# Reading a minibinder interface on a DUF3291 protein

The starting design is a 92-residue helical minibinder that lays its third and fourth helices against a largely helical patch of its target, a DUF3291 domain-containing protein from Alphaproteobacteria. Every structure and outcome here comes from computation rather than measurement.

Target sequence: MRLAELNVGYARYPLDDPRMAGFMDNLDKLNALAELSKGYIWRMKSDSGNATDLAVPGDEELISNMSVWEDVESLGDYVFNTIHAKFYEKRPAWFENMTRHHFVMWWIEDDHIPTLEEAMQRLAHLQEHGSSDHAFGWDAVDMTAYRQCEIAAE

Starting binder: SKEEVERAVRELERAGLSPEEIIRILLYAAARAPTKQEYGEIADAVLEVAFEGFPDDSEKQDEVFELLKKVFRMPPEEAEEYLRKYFEEKSQ

Predicted starting complex, target first:
């Protein structure tokens, strides 16, 4: 079994706006760091090298990012124990606050390649039912091993 | 290890080294990293020092990232030579 994750958001400004530069100019750094991280398997990307130009079916303004990791610990080490945590803390400056979950994890078979449609169904399940064996957030994970970076609980 | 890299950075900061000096040391360490995982730990530290030391200088942050990418793609001896030439030119 491997761990898949999806995060989504609506950008507050056009992606080429200077107010988005802290996000857009550092995507390559964060993606490169993920690819060097223990337990990294792959990430969704276009020929651009990132996923900001991949449309979510039925919602072209929604920005999404998806990746696959060996386990939750490997993903957590990247998310909370690298510079990624500092960029996540700045998320409210670049993306609209959402009233529902914007991040989901779920288990996949080792040779499965998740699709964006599949990922959006997992996110919807988490949003409707909360964390379960089908779809879960960080509230279902023991967080004692990670840096003090505050996690949005919901 | 990640803890060893973080401790080394804190020691260099306490010794009064600038972000530029610390990044130089870490880039040489990255060039000699024996594994992809160890390289990644050092690369994270380089980026953390660059982000904290030059928070409003995206051009310098990008320059540091380009150095990391070049060092990763080179054999150790070639990477060390590249860094030596880079830093020699920068000191001019």
């Amino acid at each position: 079994m491997r761990l898949a994750e999806l995060n989504v958001g609506y950008a507050r400004y056009p992606l080429d706006d200077p107010r988005m530069a802290g996000f857009m100019d550092n995507l390559d750094k964060l993606n490169a760091l993920a690819e060097l991280s223990k337990g990294y398997i792959w990430r969704m990307k276009s020929d651009s090298g990132n996923a900001t130009d991949l449309a979510v079916p039925g919602d072209e303004e929604l920005i999404s990012n998806m990746s696959v990791w060996e386990d939750v610990e490997s993903l957590g080490d990247y998310v909370f124990n690298t510079i990624h945590a500092k960029f996540y803390e700045k998320r409210p400056a670049w993306f609209e606050n959402m009233t529902r979950h914007h991040f989901v994890m779920w288990w996949i078979e080792d040779d499965h390649i998740p699709t964006l449609e599949e990922a959006m169904q997992r996110l919807a399940h988490l949003q409707e039912h909360g964390s379960s064996d089908h779809a879960f957030g960080w509230d279902a994970v023991d967080m004692t091993a990670y840096r003090q970076c505050e996690i949005a609980a919901e | 290890s990640k803890e060893e890299v973080e401790r080394a950075v804190r020691e260099l900061e306490r010794a009064g080294l600038s972000p530029e000096e610390i990044i130089r040391i870490l880039l040489y360490a990255a060039a000699r990293a024996p594994t992809k995982q160890e390289y990644g730990e050092i690369a994270d530290a380089v980026l953390e020092v660059a982000f904290e030391g030059f928070p409003d200088d995206s051009e310098k942050q990008d320059e540091v990232f380009e150095l990391l990418k070049k060092v990763f793609r080179m054999p150790p001896e070639e990477a060390e030579e590249y860094l030596r030439k880079y830093f020699e030119e920068k000191s001019q």

Binder helix 3 makes most of the contacts. Its D44 hydrogen-bonds to the backbone of target I83, F51 rests against target I83 and F87, and E48 and E52 form salt bridges with target R147 and K86. On helix 4, F65 covers target D28, K29 and A32, while K2 on helix 1 reaches target N81.

Each round makes replacements in the current lead, the best binder so far, and is judged against it.

## 1. K36W and F72Y

Problem: Do K36W and F72Y improve, impair or maintain binding?

Solution: They likely impair it greatly. Binder K36 and F72 both lean on target L36, and K36 hydrogen-bonds to the backbone of target E35. The variant cannot be placed reliably. Extra bulk or a hydroxyl may suit that leucine poorly, and the starting design stays ahead.

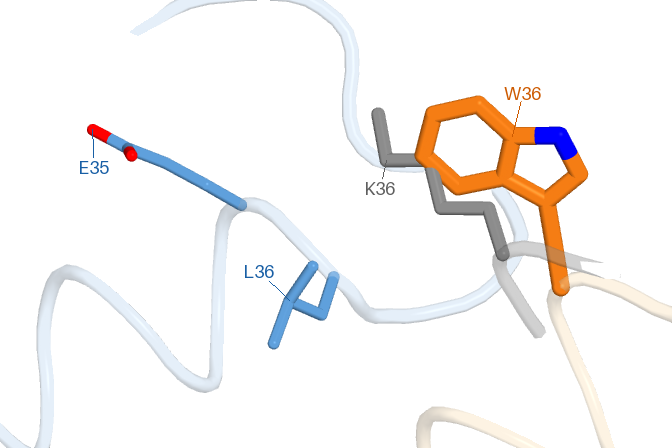
K36W near target E35 and L36, with the old side chain gray, the new one orange and target residues blue. These views use one predicted model apiece and draw its polar contacts as dashes; the text follows the consensus of the predictions, so the two can differ.

## 2. K2R, L47M and F51Q

Problem: Should K2R, L47M and F51Q together count as a gain-of-binding variant?

Solution: No, a large loss is predicted. The original residues touch target N81, K29 and the I83/F87 pair, respectively. No trustworthy arrangement emerges for the variant, though polar glutamine seems a poor partner for that greasy pair.

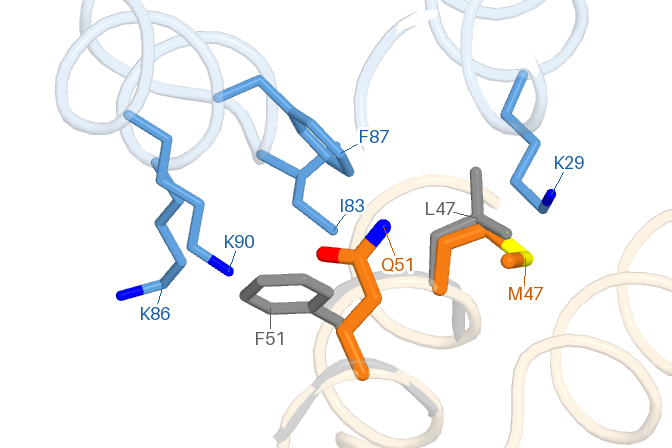
F51Q and L47M, overlaid on the earlier pose, near target K29, I83 and F87.

## 3. E6L, A43M and F65H

Problem: Is complex formation favoured or disfavoured by E6L, A43M and F65H?

Solution: Strongly disfavoured, the model predicts. Binder M43 reaches target A32, but H65 lacks the phenylalanine's contact with that residue. L6 finds no steady partner, and binder K2 no longer rests against target N81. Thinner coverage from position 65 is one possible cause.

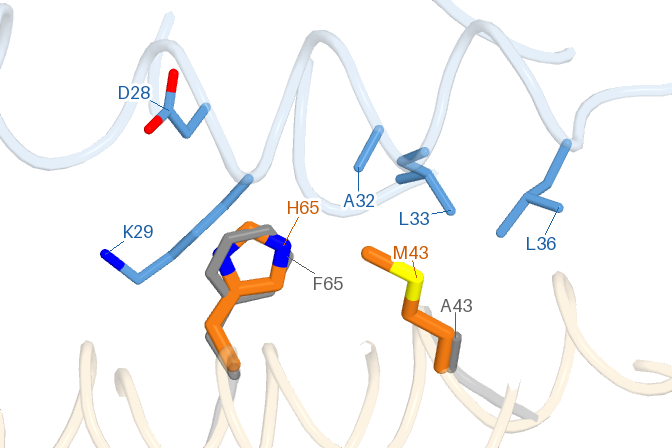
F65H and A43M near target D28, K29 and A32.

## 4. F51Y and D62E

Problem: What do F51Y and D62E do to binding?

Solution: They likely impair it severely. One adds a hydroxyl to the ring beside target I83 and F87; the other lengthens the acid paired with target K29. Both look conservative, yet the model cannot settle on a placement, and the blame cannot be divided.

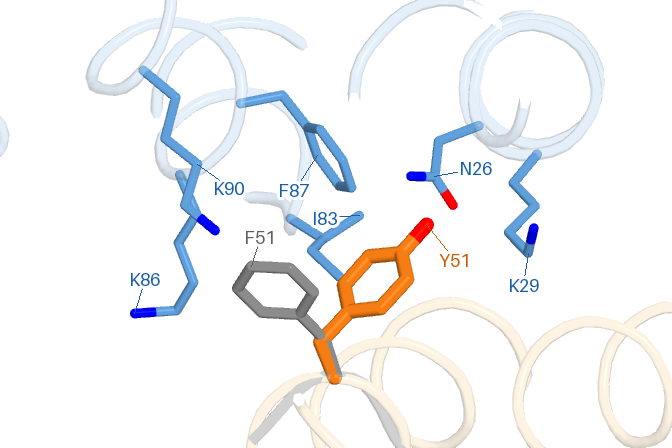
F51Y, overlaid on the earlier pose, near target I83 and F87.

## 5. F51E and F65N

Problem: Does combining F51E with F65N gain binding?

Solution: No, it is expected to lose a great deal. The rings covering target I83/F87 and D28/K29/A32 both become smaller, polar groups. The binder's position becomes uncertain, plausibly because so much nonpolar contact disappears.

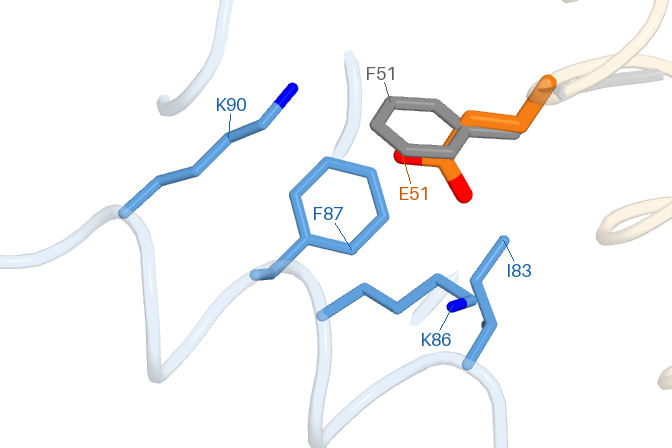
F51E, overlaid on the earlier pose, near target I83, K86 and F87.

## 6. G40V, D44I and Q61S

Problem: Do G40V, D44I and Q61S favour the complex?

Solution: They heavily disfavour it in the prediction. Binder G40 and Q61 only graze the target, whereas D44 bonds to the backbone of target I83, which an isoleucine side chain cannot do. Valine might also crowd target L33 and L36, but there is no dependable structure to check.

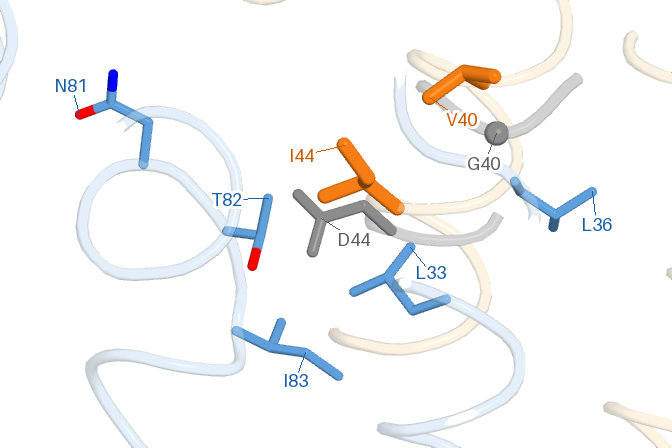
D44I and G40V near target L33, L36, T82 and I83.

## 7. E48Q and E52D

Problem: Do E48Q and E52D improve, impair or maintain binding?

Solution: They likely improve it. Binder Q48 gives up the salt bridge to target R147 but now lies against target K86 as well as I83. The shorter D52 keeps its bridge to K86. A neutral residue may sit more comfortably beside I83, though neither replacement is isolated. Both enter the current lead.

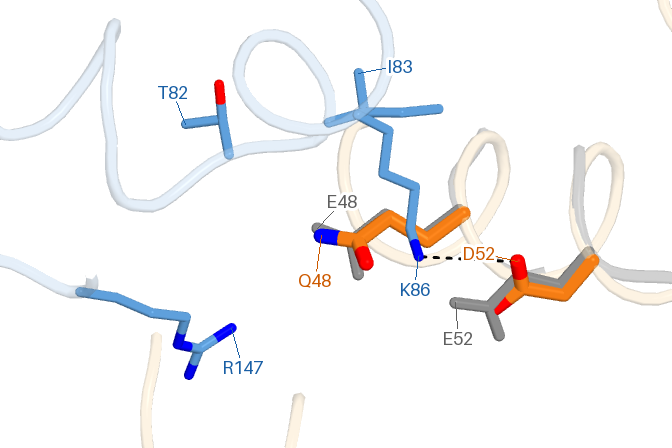
E48Q and E52D near target I83, K86 and R147.

## 8. Q37M, D52E and F65Y

Problem: Should Q37M, D52E and F65Y be considered a gain-of-binding variant?

Solution: No, predicted binding falls. Binder M37 still touches target K38, and E52 still pairs with target K86. Y65 hydrogen-bonds to target D28, including its backbone, but loses target A32. The new bonds do not secure a gain in this combination.

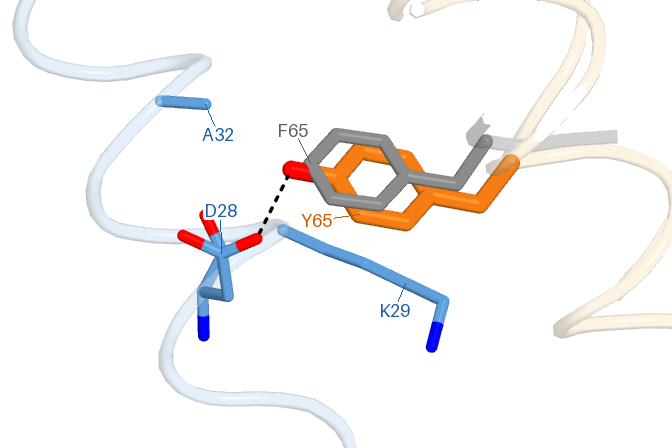
F65Y near target D28, K29 and A32.

## 9. F51M

Problem: Is complex formation favoured or disfavoured by F51M?

Solution: Disfavoured, by the model's estimate. In the current lead, F51 spans target N26, K29, I83 and F87. Methionine keeps only the last two, although binder L47 picks up I83. Hydrophobicity alone seems insufficient: the broad ring probably helps by joining two stretches of the target.

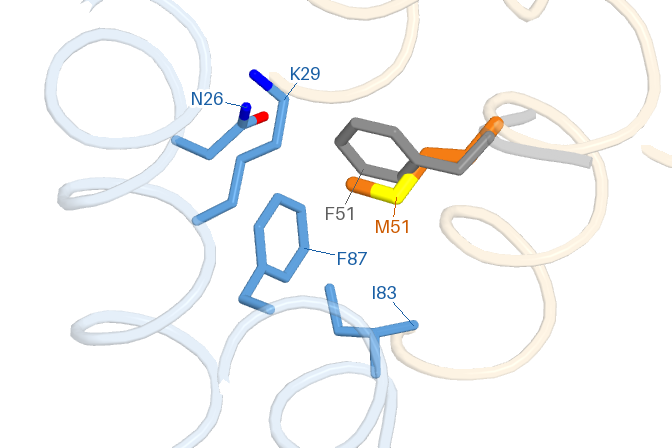
F51M near target N26, K29, I83 and F87.

## 10. F65W

Problem: How does F65W affect binding?

Solution: It likely improves it. Tryptophan keeps the contacts with target D28, K29 and A32 and adds a hydrogen bond to D28. Its indole offers a wide face and an NH donor, which may explain the gain even as binder K36 loses its bond to target E35. W65 joins the current lead.

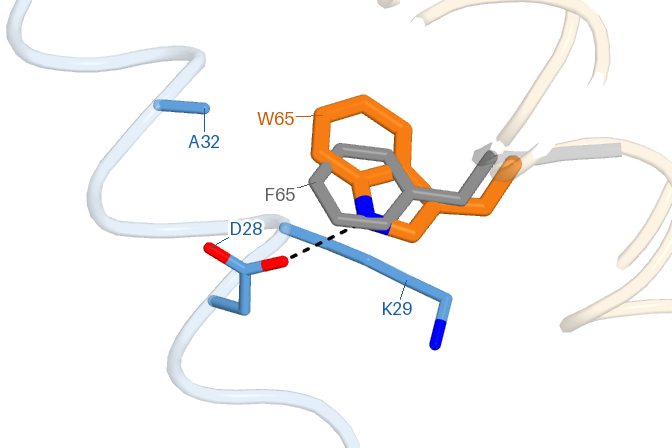
F65W near target D28, K29 and A32.

## 11. E6R and K36Q

Problem: Do E6R and K36Q make a gain-of-binding variant?

Solution: No, predicted binding is about the same. Binder E6, by now paired with target R147, becomes an arginine that only brushes target A153. Q36 restores the backbone bond to target E35, and binder K2 trades its bond to target N81 for a bridge to target D77. These shifts may cancel, and the current lead stands.

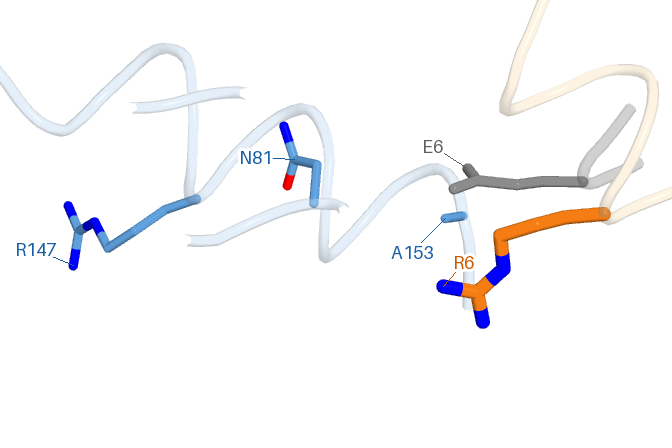
E6R near target N81, R147 and A153.

## 12. D44Q

Problem: Does D44Q favour or disfavour the complex?

Solution: The prediction strongly disfavours it. Glutamine still touches target L33 and T82 and bonds to the backbone of target I83, so the contacts do not explain the drop. Its extra length may fit awkwardly.

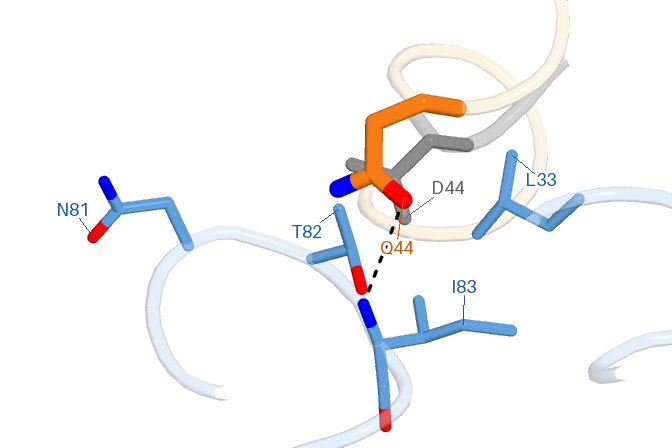
D44Q near target L33, T82 and I83.

## 13. K2F, F51L and W65F

Problem: Do K2F, F51L and W65F improve, impair or maintain binding?

Solution: They likely impair it greatly. Binder F2 touches target T82 instead of bonding to N81, L51 misses target N26 and K29, and F65 cannot hydrogen-bond to target D28. The last two echo rounds 9 and 10, though each one's share is unknown.

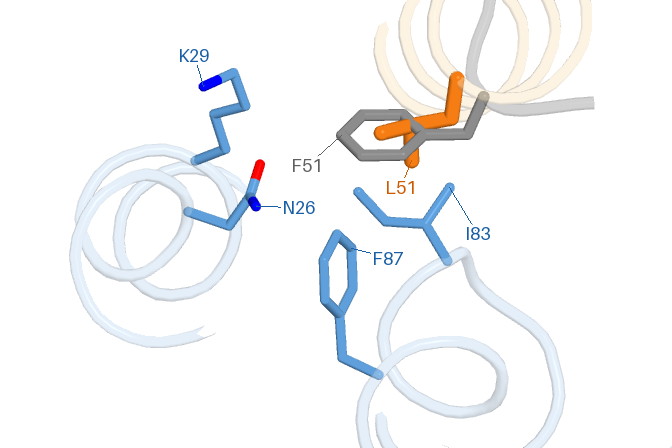
F51L near target N26, K29, I83 and F87.

## 14. D44S

Problem: Is D44S a gain-of-binding variant?

Solution: No, the computed loss is large. Serine keeps target L33 but loses T82 and the backbone bond to I83, probably for lack of reach. Binder F51 also shifts from target N26 and K29 toward K86 and K90, suggesting that position 44 helps seat the helix.

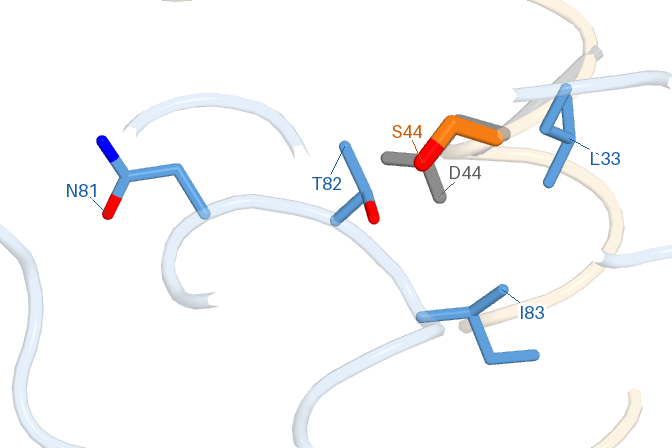
D44S near target L33, T82 and I83.

## 15. D44Y, F51Y and K69I

Problem: Is complex formation favoured by D44Y, F51Y and K69I?

Solution: No, it is predicted to be strongly disfavoured. Binder Y44 bonds to target S37 instead of the I83 backbone, Y51 keeps only target I83 of its old partners, and I69 swaps a salt bridge with target D28 for contact with A32. The whole binder shifts, perhaps to accommodate the bulk, bringing its D62 near the like-charged target D25.

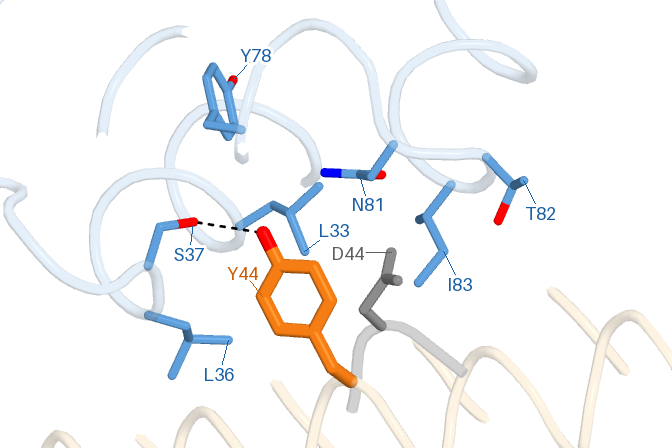
D44Y near target L33, S37, T82 and I83.

## 16. K2R, D44N and Q48L

Problem: What do K2R, D44N and Q48L do to binding?

Solution: They likely improve it. Binder R2 keeps its hold on target N81 and adds a salt bridge to D77, despite approaching the positive R147. N44 preserves aspartate's length and contacts without the charge. L48 offers a nonpolar surface to target I83 and the stalk of K86. No single replacement can claim the credit, and all three enter the current lead.

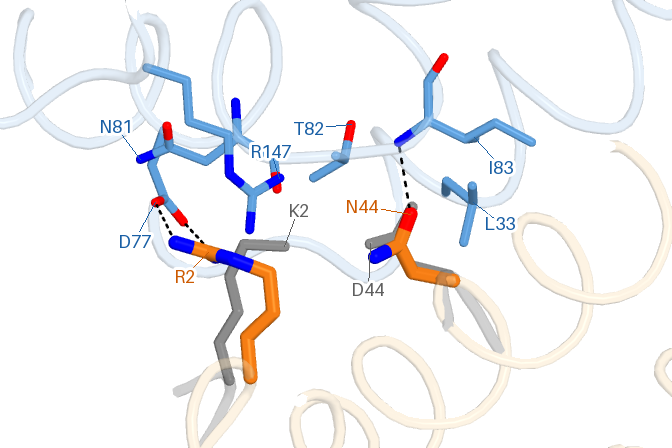
D44N and K2R near target D77, N81, I83 and R147.

## 17. N44I

Problem: Should N44I be considered a gain-of-binding variant?

Solution: No, it is expected to lose binding. Isoleucine retains target T82 but gives up L33 and the backbone bond to I83. Nonpolar contacts gained by binder L47, L48 and F51 apparently do not compensate for these and other lost contacts.

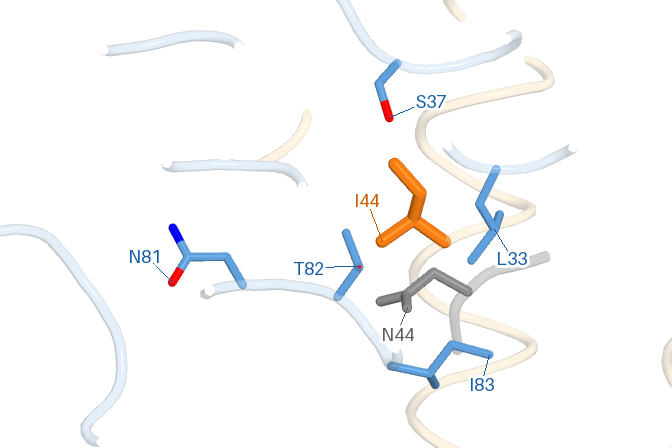
N44I near target L33, T82 and I83.

## 18. R2K, K36Y and W65F

Problem: Do R2K, K36Y and W65F favour or disfavour the complex?

Solution: They strongly disfavour it in the model. Binder K2 retains the bridge to target D77, but Y36 hardly reaches target L36 and loses the backbone bond to E35. F65 forfeits the bond to target D28, and binder F51 slips off target N26 and K29. These losses may add up.

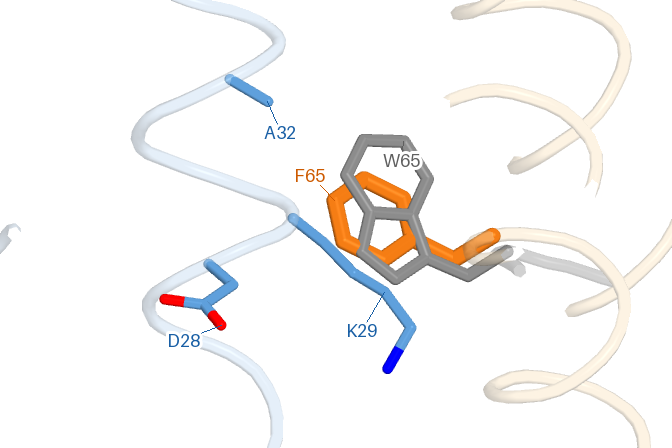
W65F near target D28, K29 and A32.

## What this target wants

The best design comes from round 16 and carries K2R, D44N, E48L, E52D and F65W. Its modelled interface is confident, and its predicted binding is far better than the starting design's.

Final binder: SREEVERAVRELERAGLSPEEIIRILLYAAARAPTKQEYGEIANAVLLVAFDGFPDDSEKQDEVWELLKKVFRMPPEEAEEYLRKYFEEKSQ

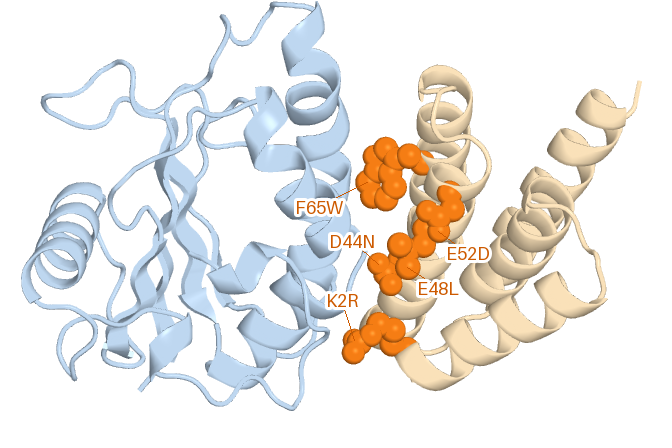
The final complex, with the target pale blue, the binder pale orange and side chains that differ from the start as orange spheres.

The predictions favour three main anchors on the binder. Position 44 suits a short polar side chain, asparagine or aspartate, that bonds to the backbone of target I83. Position 51 suits phenylalanine, spanning target N26, K29, I83 and F87. Position 65 suits tryptophan, covering target K29 and A32 while hydrogen-bonding to D28.

Support for the surrounding positions comes from combined replacements and retained contacts. The favoured design sets leucine at 48 against target I83, and binder K36, Y39 and F72 around target L36. Its binder-to-target salt bridges are R2 to D77, E6 to R147, D52 to K86, D62 to K29 and K69 to D28.

The predictions argue against longer, smaller or purely hydrophobic residues at 44, and against giving up the tryptophan at 65. Every variant that replaces F51, or puts an aromatic at 36, also fares worse, though most carry other changes too.